# Mutating an antibody Fv against an FHA domain-containing protein

The target was an FHA domain-containing protein from Actinomycetota, possibly just one domain of it: MRGNGGFEIFSDDEVTDAIEIDPEIPHRLDREIFETDTGLLVIESGPRSGSRYALDSELISIGREKDADIFLDDVTVSRRHAIIERNESMYTVSDVGSLNGTYLNAESVRSKELTDGDVLQIGRFKLVFFHGIAGN

The starting Fv was: VH: QVQLVQSGAEVKKPGSSVKVSCKASGYTFIEYSISWVRQAPGQGLEYLGYIFPLSGNTNYNDKFKGRVTITADKSTSTAYMELSSLRSEDTAVYYCARIVNYGKKKFPDVWGQGTMVTVSS VL: DVVMTQSPLSLPVTLGQPASISCRSSQSVLRPFSGADLYWFQQRPGQSPRRLIYKASNRDSGVPDRFSGSGSGTDFTLKISRVEAEDVGVYYCMQTRHEPYTFGQGTKLEIK

Predicted complex (target, then binder):
């Protein structure tokens, strides 16, 4: 059975719509994500492989700009690269004019629904999208 | 500079429709949601809905479901709000507002000047 | 719908004195991981609303440090440590945790 939502946030004064999560505390995080039907992005390959981001808002930015919710500091990532939108229980990724494009399961996309297990590529980063089943 | 400029005031009869425009400039239109909020004379603020222009996704306040339609034209950087079956209670100033979708601040940051819609017989 | 209840609705304050505005939500506006989706706006007479506080406690750019926000879950407070003449207007709380987004009724701050 999964833990509860008592996981520590990186900063008590941080305001962001995606929270980087300590990978060493999996079962409490899993329960909170599961119970709230929160999407999760995990960096599969590249710098910071294994980093996990809870997609805890209706709008989550991805880019090399320091203010991005998911900050990917690499020259292959545009400053303003992509936005993930949550509407009800559905997540959609949209490319916002990136130089190198945004790819979902190796296909270039402008805007497309994310489905559990999808592989999102932004620059040289591959991120796997997980969307758990709302509380059982 | 970031700016939202709305269409001019309108006087409408009950039962008709109104379409208010909101032209955005000074930023990349598709990167931000546009929301619509109204304020009846002497009253508080009331949320109508929003659109994310790139995806076309919308969200509406159920109170107005079936009467409000929010659209966006990416080629002109303009959002529209259409309210149908107008009643006198719809008399209000209608605002568009940009929601910051990038960075750590996620709330309406730039508001249009407002459009007065008067519904009277 | 989440009902946002502000008190007081009218707040006369002497210049230089503190002011405090309460906002209570009918449901928690707390996100699982990223804090409360509670925002404060100021509307000066004849103007569009101006953003003040985001995520319950964070001042927006250009907002004086005499403004502060606090609270969590369902119970939130906006404080002005020393009221100035330019602070006259109506203050609204807003939640964006649950659709539809909703505002409080507003609190009219006046200098007495």

Every contact and outcome here was deduced from predicted structures, with nothing measured experimentally. Numbering runs sequentially along each chain, not by an antibody scheme. Binder residues carry VH or VL, and residues without a prefix are the target's.

The site was largely acidic, with hydrophobic patches between the charges. In the starting model, VL F33 of CDR-L1 lay against target I19, L29, I33 and A54, while its neighbours engaged D56 and E58. CDR-H2 covered the strand bearing target I83, E85 and N87. CDR-H3 reached target L59, R80 and the carboxylates of D17 and D69.

## Design 1: VH K106Q

VH K106Q came out behind the starting design in the prediction. This CDR-H3 lysine had formed salt bridges with both target D17 and D69. Glutamine can donate hydrogen bonds but has no charge to offer two carboxylates, which probably explained the loss. The mutant could not be placed reliably, so its own contacts were unknown.

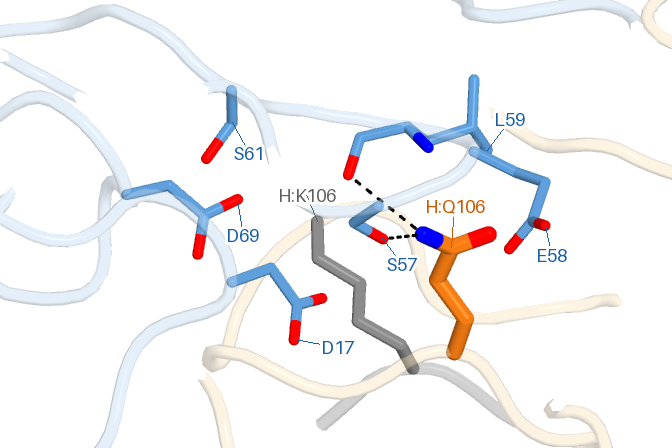
VH K106Q near target D17 and D69, with the old side chain in gray, the new one in orange and target residues in blue. Here and below, any dashes link polar atoms that lie close in one sampled model; the text goes by what most predictions agree on, which may be fewer bonds.

## Design 2: VL R31Y

With VL R31Y, the modelled interface deteriorated. The CDR-L1 arginine had rested against target D56 and formed a salt bridge with E58. No dependable pose emerged for the tyrosine version, but a neutral ring was presumably a poor substitute for a flexible cation beside two acids. The starting design stayed in place.

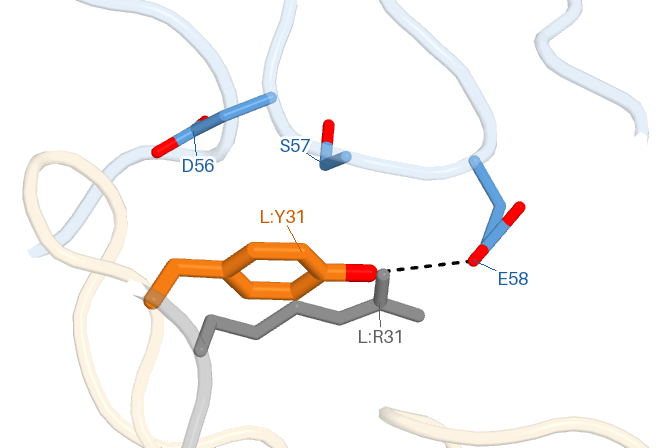
VL R31Y beside target D56, S57 and E58.

## Design 3: VH F52V, VH G103V and VL S34K

Combining VH F52V, VH G103V and VL S34K was predicted to be severely damaging, and it left the binding orientation uncertain. VH F52 had covered target I83 and E85, VH G103 had grazed S61, D67 and D69, and VL S34 had hydrogen-bonded to D56 through backbone and side chain.

Each mutation had a plausible cost: less packing surface in CDR-H2, less backbone freedom in CDR-H3, and a long side chain replacing a snug hydroxyl in CDR-L1. The blame could not be divided, and none was kept.

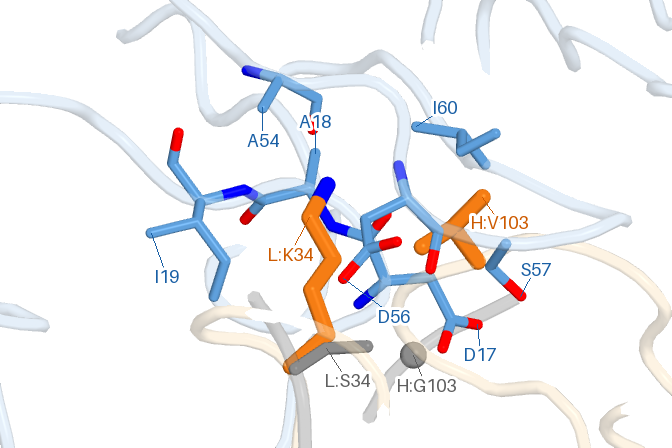
VL S34K and VH G103V laid onto the earlier design's pose, with target D17, I19, D56 and I60 among the residues drawn.

## Design 4: VL P32S

VL P32S was predicted to be tolerated, finishing about level with the start. Proline had leaned on target E32 and T36, whereas serine made a backbone hydrogen bond to D56. Replacing proline frees a backbone NH, which may have allowed that bond.

Elsewhere, VH K104 picked up target E14, while VH E31 lost V96 and VL F33 lost E32. The gains and losses apparently cancelled, and the starting design remained the best so far.

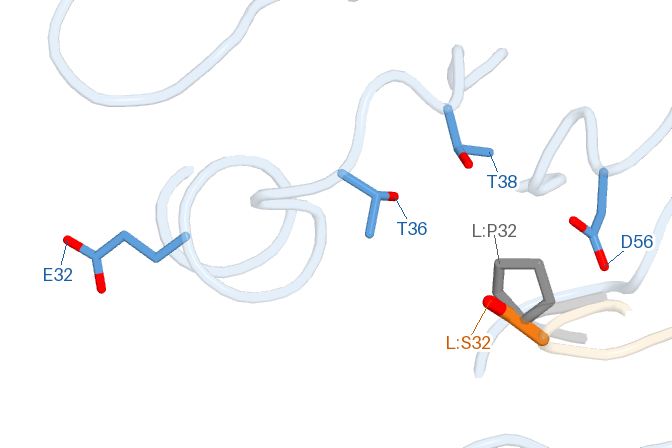
VL P32S with target E32, T36, T38 and D56.

## Design 5: VH S33Q

The modelled interface improved with VH S33Q. Serine at this CDR-H1 position had hardly reached target L59, but glutamine settled against it. Its extra methylenes probably filled space beside the leucine while keeping a polar tip for the polar surroundings.

VH N57 also gained a hydrogen bond to target T92, and VL F33 added contact with T38. This became the best design so far, and VH S33Q was carried forward.

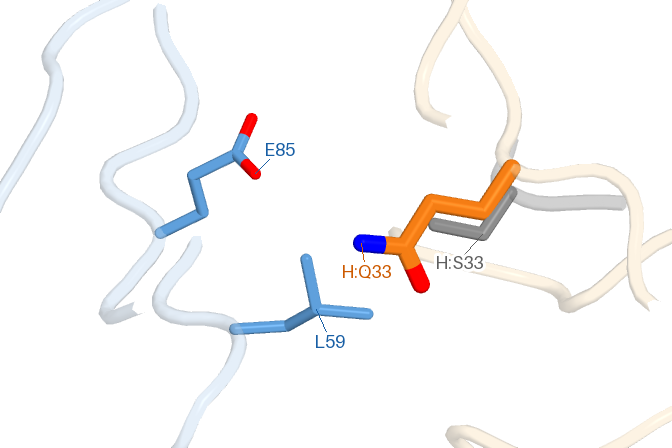
VH S33Q next to target L59 and E85.

## Design 6: VH K106H and VL Y54R

VH K106H with VL Y54R was far inferior by the score to the best design so far. In that parent, VH K106 had lain against target L59, hydrogen-bonded to its backbone and formed a salt bridge with D69. The framework residue VL Y54 had only brushed D13.

The mutant gave no trustworthy pose. Histidine is shorter than lysine and mostly neutral, so a lost charge pair would fit both this result and VH K106Q, although the arginine may have contributed too. Both mutations were dropped.

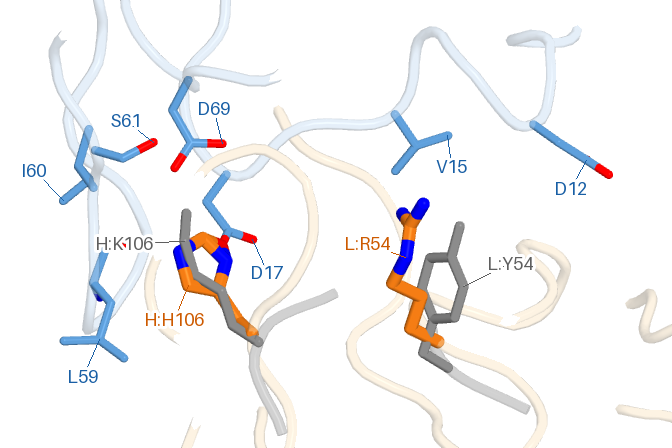
VH K106H and VL Y54R, with target D12, V15, D17, L59 and D69.

## Design 7: VH E31G, VH Y50T and VL Y54R

The set of VH E31G, VH Y50T and VL Y54R fell far behind in the prediction and was discarded. VH E31 had touched target V96, while VH Y50 had been at the fringe of R86 and N87, and VL Y54 at the fringe of D13.

Such light contacts did not explain so large a drop, and there was no reliable mutant pose to inspect. Removing two aromatic rings and adding a glycine may have loosened the support for the loops. VL Y54R had now appeared in two poor designs, but never alone.

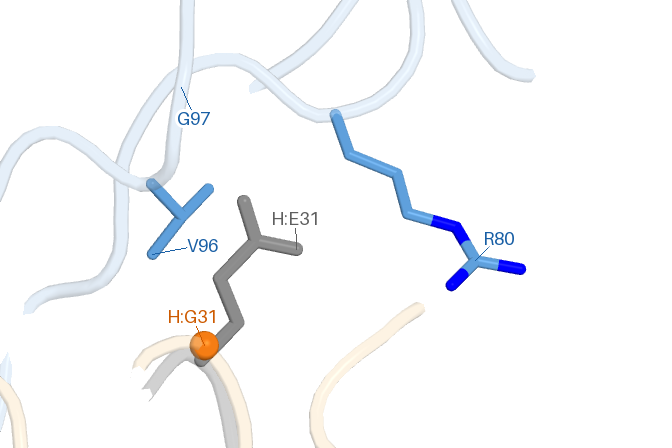
VH E31G near target R80, V96 and G97.

## Design 8: VH Y102R and VL E99Y

VH Y102R together with VL E99Y came out ahead in the prediction. The CDR-H3 tyrosine had contacted target S61, R80 and I83 and hydrogen-bonded to the I62 backbone. Arginine instead made a salt bridge with D67, though it also sat against the like-charged R80.

In CDR-L3, VL E99 had skirted target E58 and E88, and its replacement held no consistent contact. The close approach of VL D37 to target E58 also disappeared. Both mutations made the Fv's net charge more positive, which plausibly suited this acidic surface, but neither could be credited separately. Both joined VH S33Q in the best design so far.

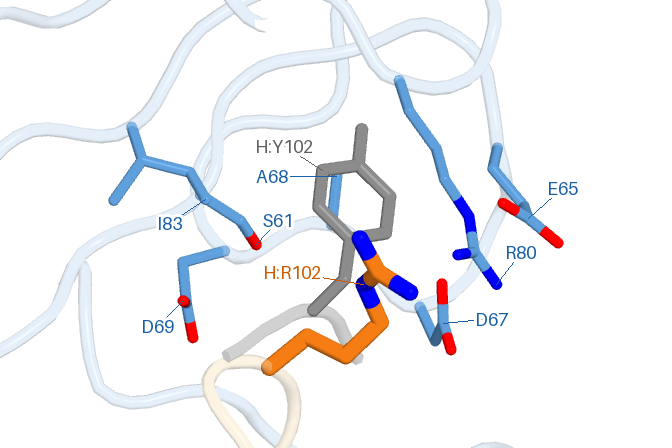
VH Y102R among target S61, D67, R80 and I83.

## Design 9: VH F52H, VH N57Y and VL S34K

Under VH F52H, VH N57Y and VL S34K, the modelled interface deteriorated sharply, and no convincing pose remained. VH F52 had been seated on target L59, I83 and E85. VH N57 had hydrogen-bonded to E85 and T92, and VL S34 had bonded to D56 while fitting against D17 and I19.

A more polar ring and two bulkier side chains could each have disturbed these arrangements. As in design 3, VH F52 and VL S34 changed together, so their effects stayed entangled. Adding a lysine near acids was evidently not enough to carry either design.

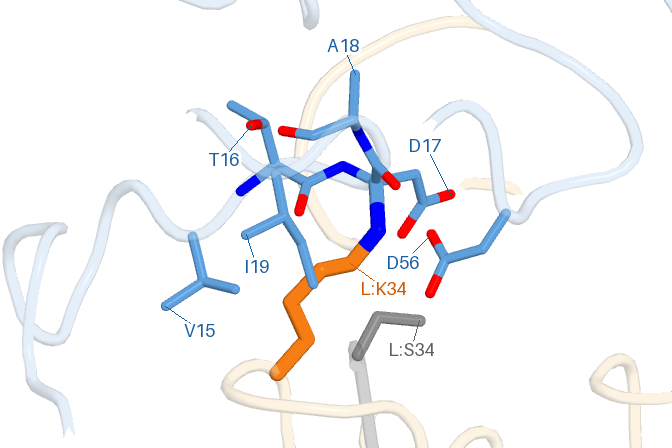
VL S34K near target D17, I19 and D56.

## Design 10: VH N101H

On its own, VH N101H was predicted to be highly damaging. The CDR-H3 asparagine had contacted target L59, and histidine kept that contact and added I83. However, VL D37 moved back near target E58. That repulsion may have cost something, but the contacts did not account for the size of the loss. Design 8 remained the best so far.

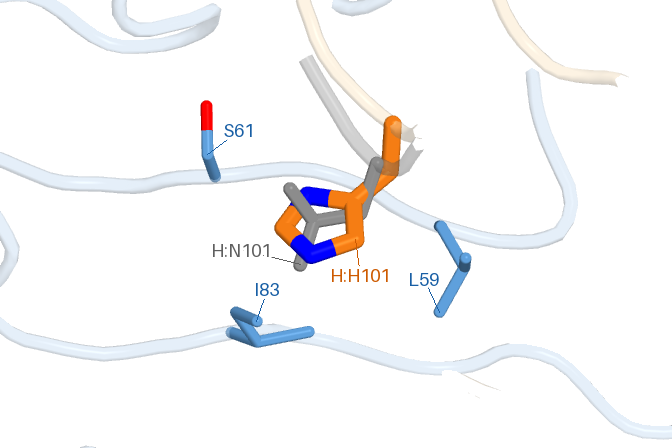
VH N101H with target L59, S61 and I83.

## Design 11: VH N101H and VL P32S

Pairing VH N101H with VL P32S also finished far behind design 8 in the prediction. Histidine still met target L59, but where proline had rested on T36, serine only skimmed E32, T36 and D56.

VH K106 gave up its contacts with target L59 and its salt bridge with D69, gaining a hydrogen bond to S57 instead. That rearrangement might have hurt, although the histidine had already fared badly without it.

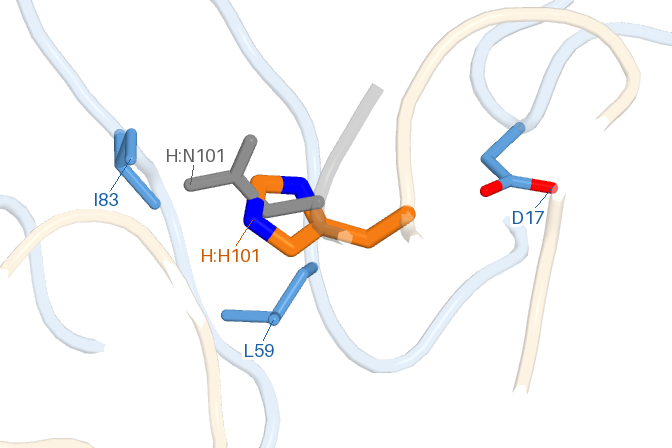
VH N101H with target D17, L59 and I83.

## Design 12: VL P32S

VL P32S alone, now on the design 8 background, was about equal by the score. It again exchanged proline's contact with target T36 for a backbone hydrogen bond to D56, while VL S34 lost its packing against D56. This even trade pointed to the histidine as the main liability in design 11. The best design so far was unchanged.

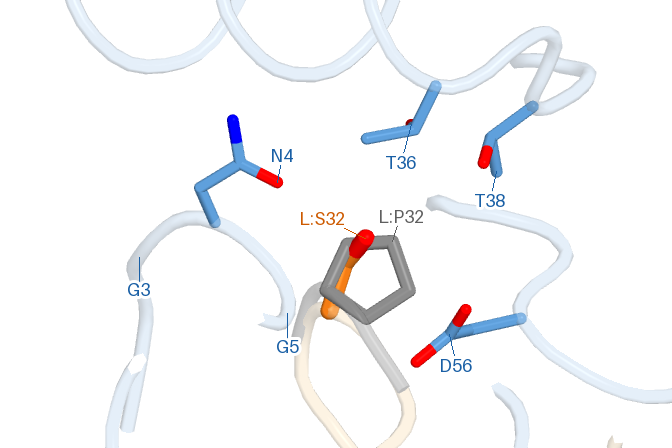
VL P32S beside target T36, T38 and D56.

## Design 13: VL L30D and VL P32S

VL L30D plus VL P32S proved inferior by the score, and the pair was not kept. Serine made the same backbone bond to target D56, and VL S34 lost contact with D17. Neither VL L30 nor the aspartate replacing it touched the target consistently.

Since the serine alone had been neutral, the aspartate was the likely cause. It may have removed hydrophobic support within CDR-L1, or added an unwelcome negative charge to a loop facing acids.

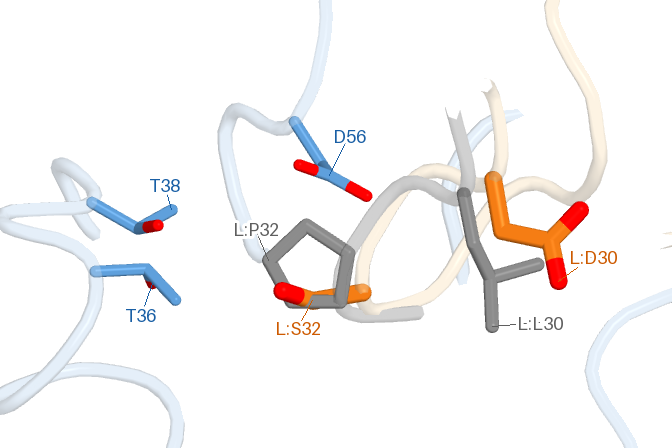
VL L30D and VL P32S, with target T36, T38 and D56.

## Design 14: VH Q33L and VH R102Y

VH Q33L with the reversion VH R102Y made the modelled interface deteriorate greatly relative to design 8. Leucine contacted target L59, as glutamine had. Tyrosine returned to S61 and stayed against R80, but the D67 salt bridge was gone.

VH Y50 also lost a hydrogen bond to target N87, VL S34 lost D17, and VL D37 again approached E58, while VH K106 gained contact with D17. Losing the arginine's charge was a reasonable explanation, but so was losing the glutamine's amide. Neither mutation was retained.

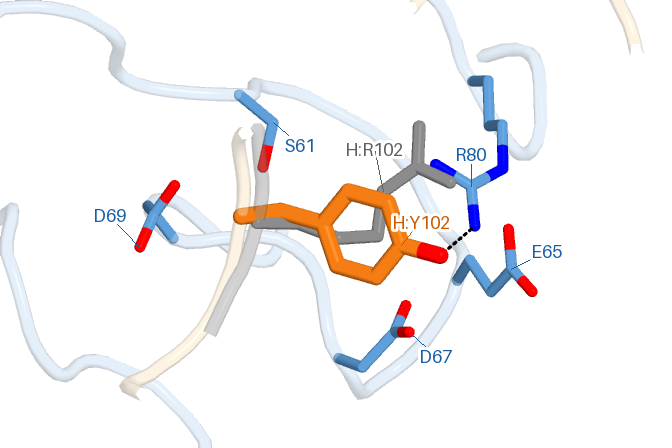
VH R102Y near target S61, D67 and R80.

## Design 15: VH N101H, VL P32S and VL N58I

The combination of VH N101H, VL P32S and VL N58I was superior to design 8 by the score, and all three were kept. In CDR-L2, VL N58 had lacked a stable partner, whereas isoleucine met target V15, a natural hydrophobic pairing. VL S32 preserved proline's contact with T36, hydrogen-bonded to it and made the backbone bond to D56. VH H101 left L59 and had no persistent target contact.

The pose shifted as well. VH E31 and VH L54 gained target I83, and VH Y50 settled against N87. Meanwhile VH Q33 lost L59, VH F52 lost I83, and VH N57 lost its bond to E85.

Only VL N58I separated this design from design 11, so it made the difference in this background. Its contact with V15 may have favored a pose that accommodated the histidine. Whether the other two mutations helped was not established.

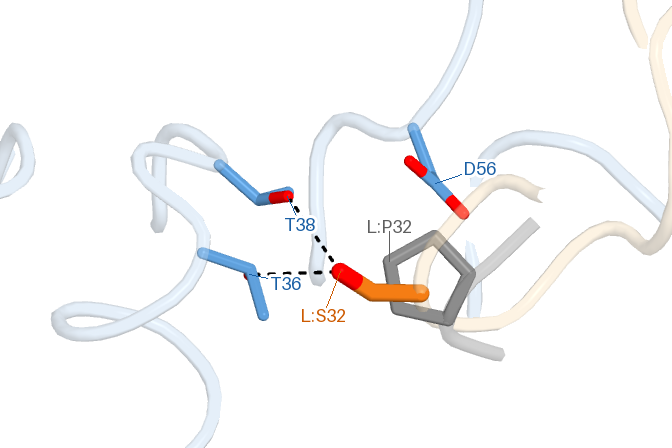
VL P32S with target T36, T38 and D56.

## The resulting Fv

Design 15 was the best overall, far ahead of the start in the prediction and with a confidently modelled interface. It carried VH S33Q, VH N101H, VH Y102R, VL P32S, VL N58I and VL E99Y.

Its sequence was: VH: QVQLVQSGAEVKKPGSSVKVSCKASGYTFIEYQISWVRQAPGQGLEYLGYIFPLSGNTNYNDKFKGRVTITADKSTSTAYMELSSLRSEDTAVYYCARIVHRGKKKFPDVWGQGTMVTVSS VL: DVVMTQSPLSLPVTLGQPASISCRSSQSVLRSFSGADLYWFQQRPGQSPRRLIYKASIRDSGVPDRFSGSGSGTDFTLKISRVEAEDVGVYYCMQTRHYPYTFGQGTKLEIK

Several residues ended up in new roles. VH R102 lay against target L59 without its D67 salt bridge, VL Y99 hydrogen-bonded to E58 and touched E88, and VH K106 was no longer among the main contacts.

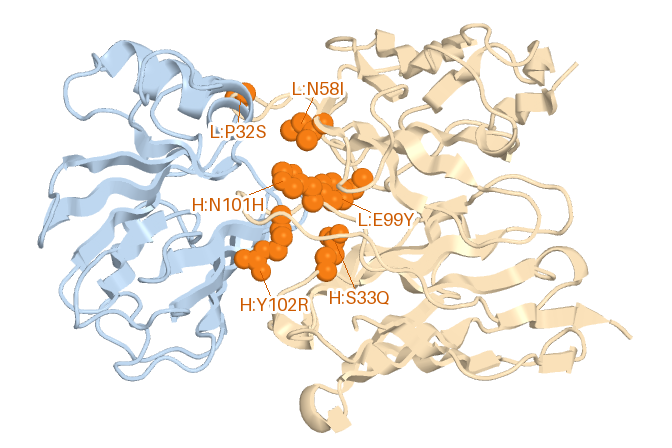
The whole final complex, with the target in pale blue, the binder in pale orange and side chains that differ from the start as orange spheres.

## What this target wants from a binder

The predictions favored a CDR-L1 built around target D56, with aromatic VL F33 on the adjacent hydrophobic patch, small VL S34 supplying hydrogen bonds, and cationic VL R31 paired with E58. Either proline or serine served at VL position 32. A hydrophobic side chain at VL position 58, reaching target V15, was favored in the one background tested.

In VH, the favored designs kept aromatic VH F52 over target L59 and E85, hydrophobic VH L54 near I83 and V96, and polar CDR-H2 groups bonding to E85, N87 and T92. Glutamine was preferred to serine at VH position 33. A basic CDR-H3 suited the acidic stretch from target E65 to D69, although the pairings moved with the pose and ended with VH K105 on E65.

The predictions argued against neutralizing VH K106 or VL R31, putting an acid at VL position 30, and using VH N101H without VL N58I. They also disfavored the combinations that replaced VH F52 alongside VL S34K, and those containing VL Y54R. Positive charge appeared useful at particular positions, but adding it did not by itself ensure better predicted binding.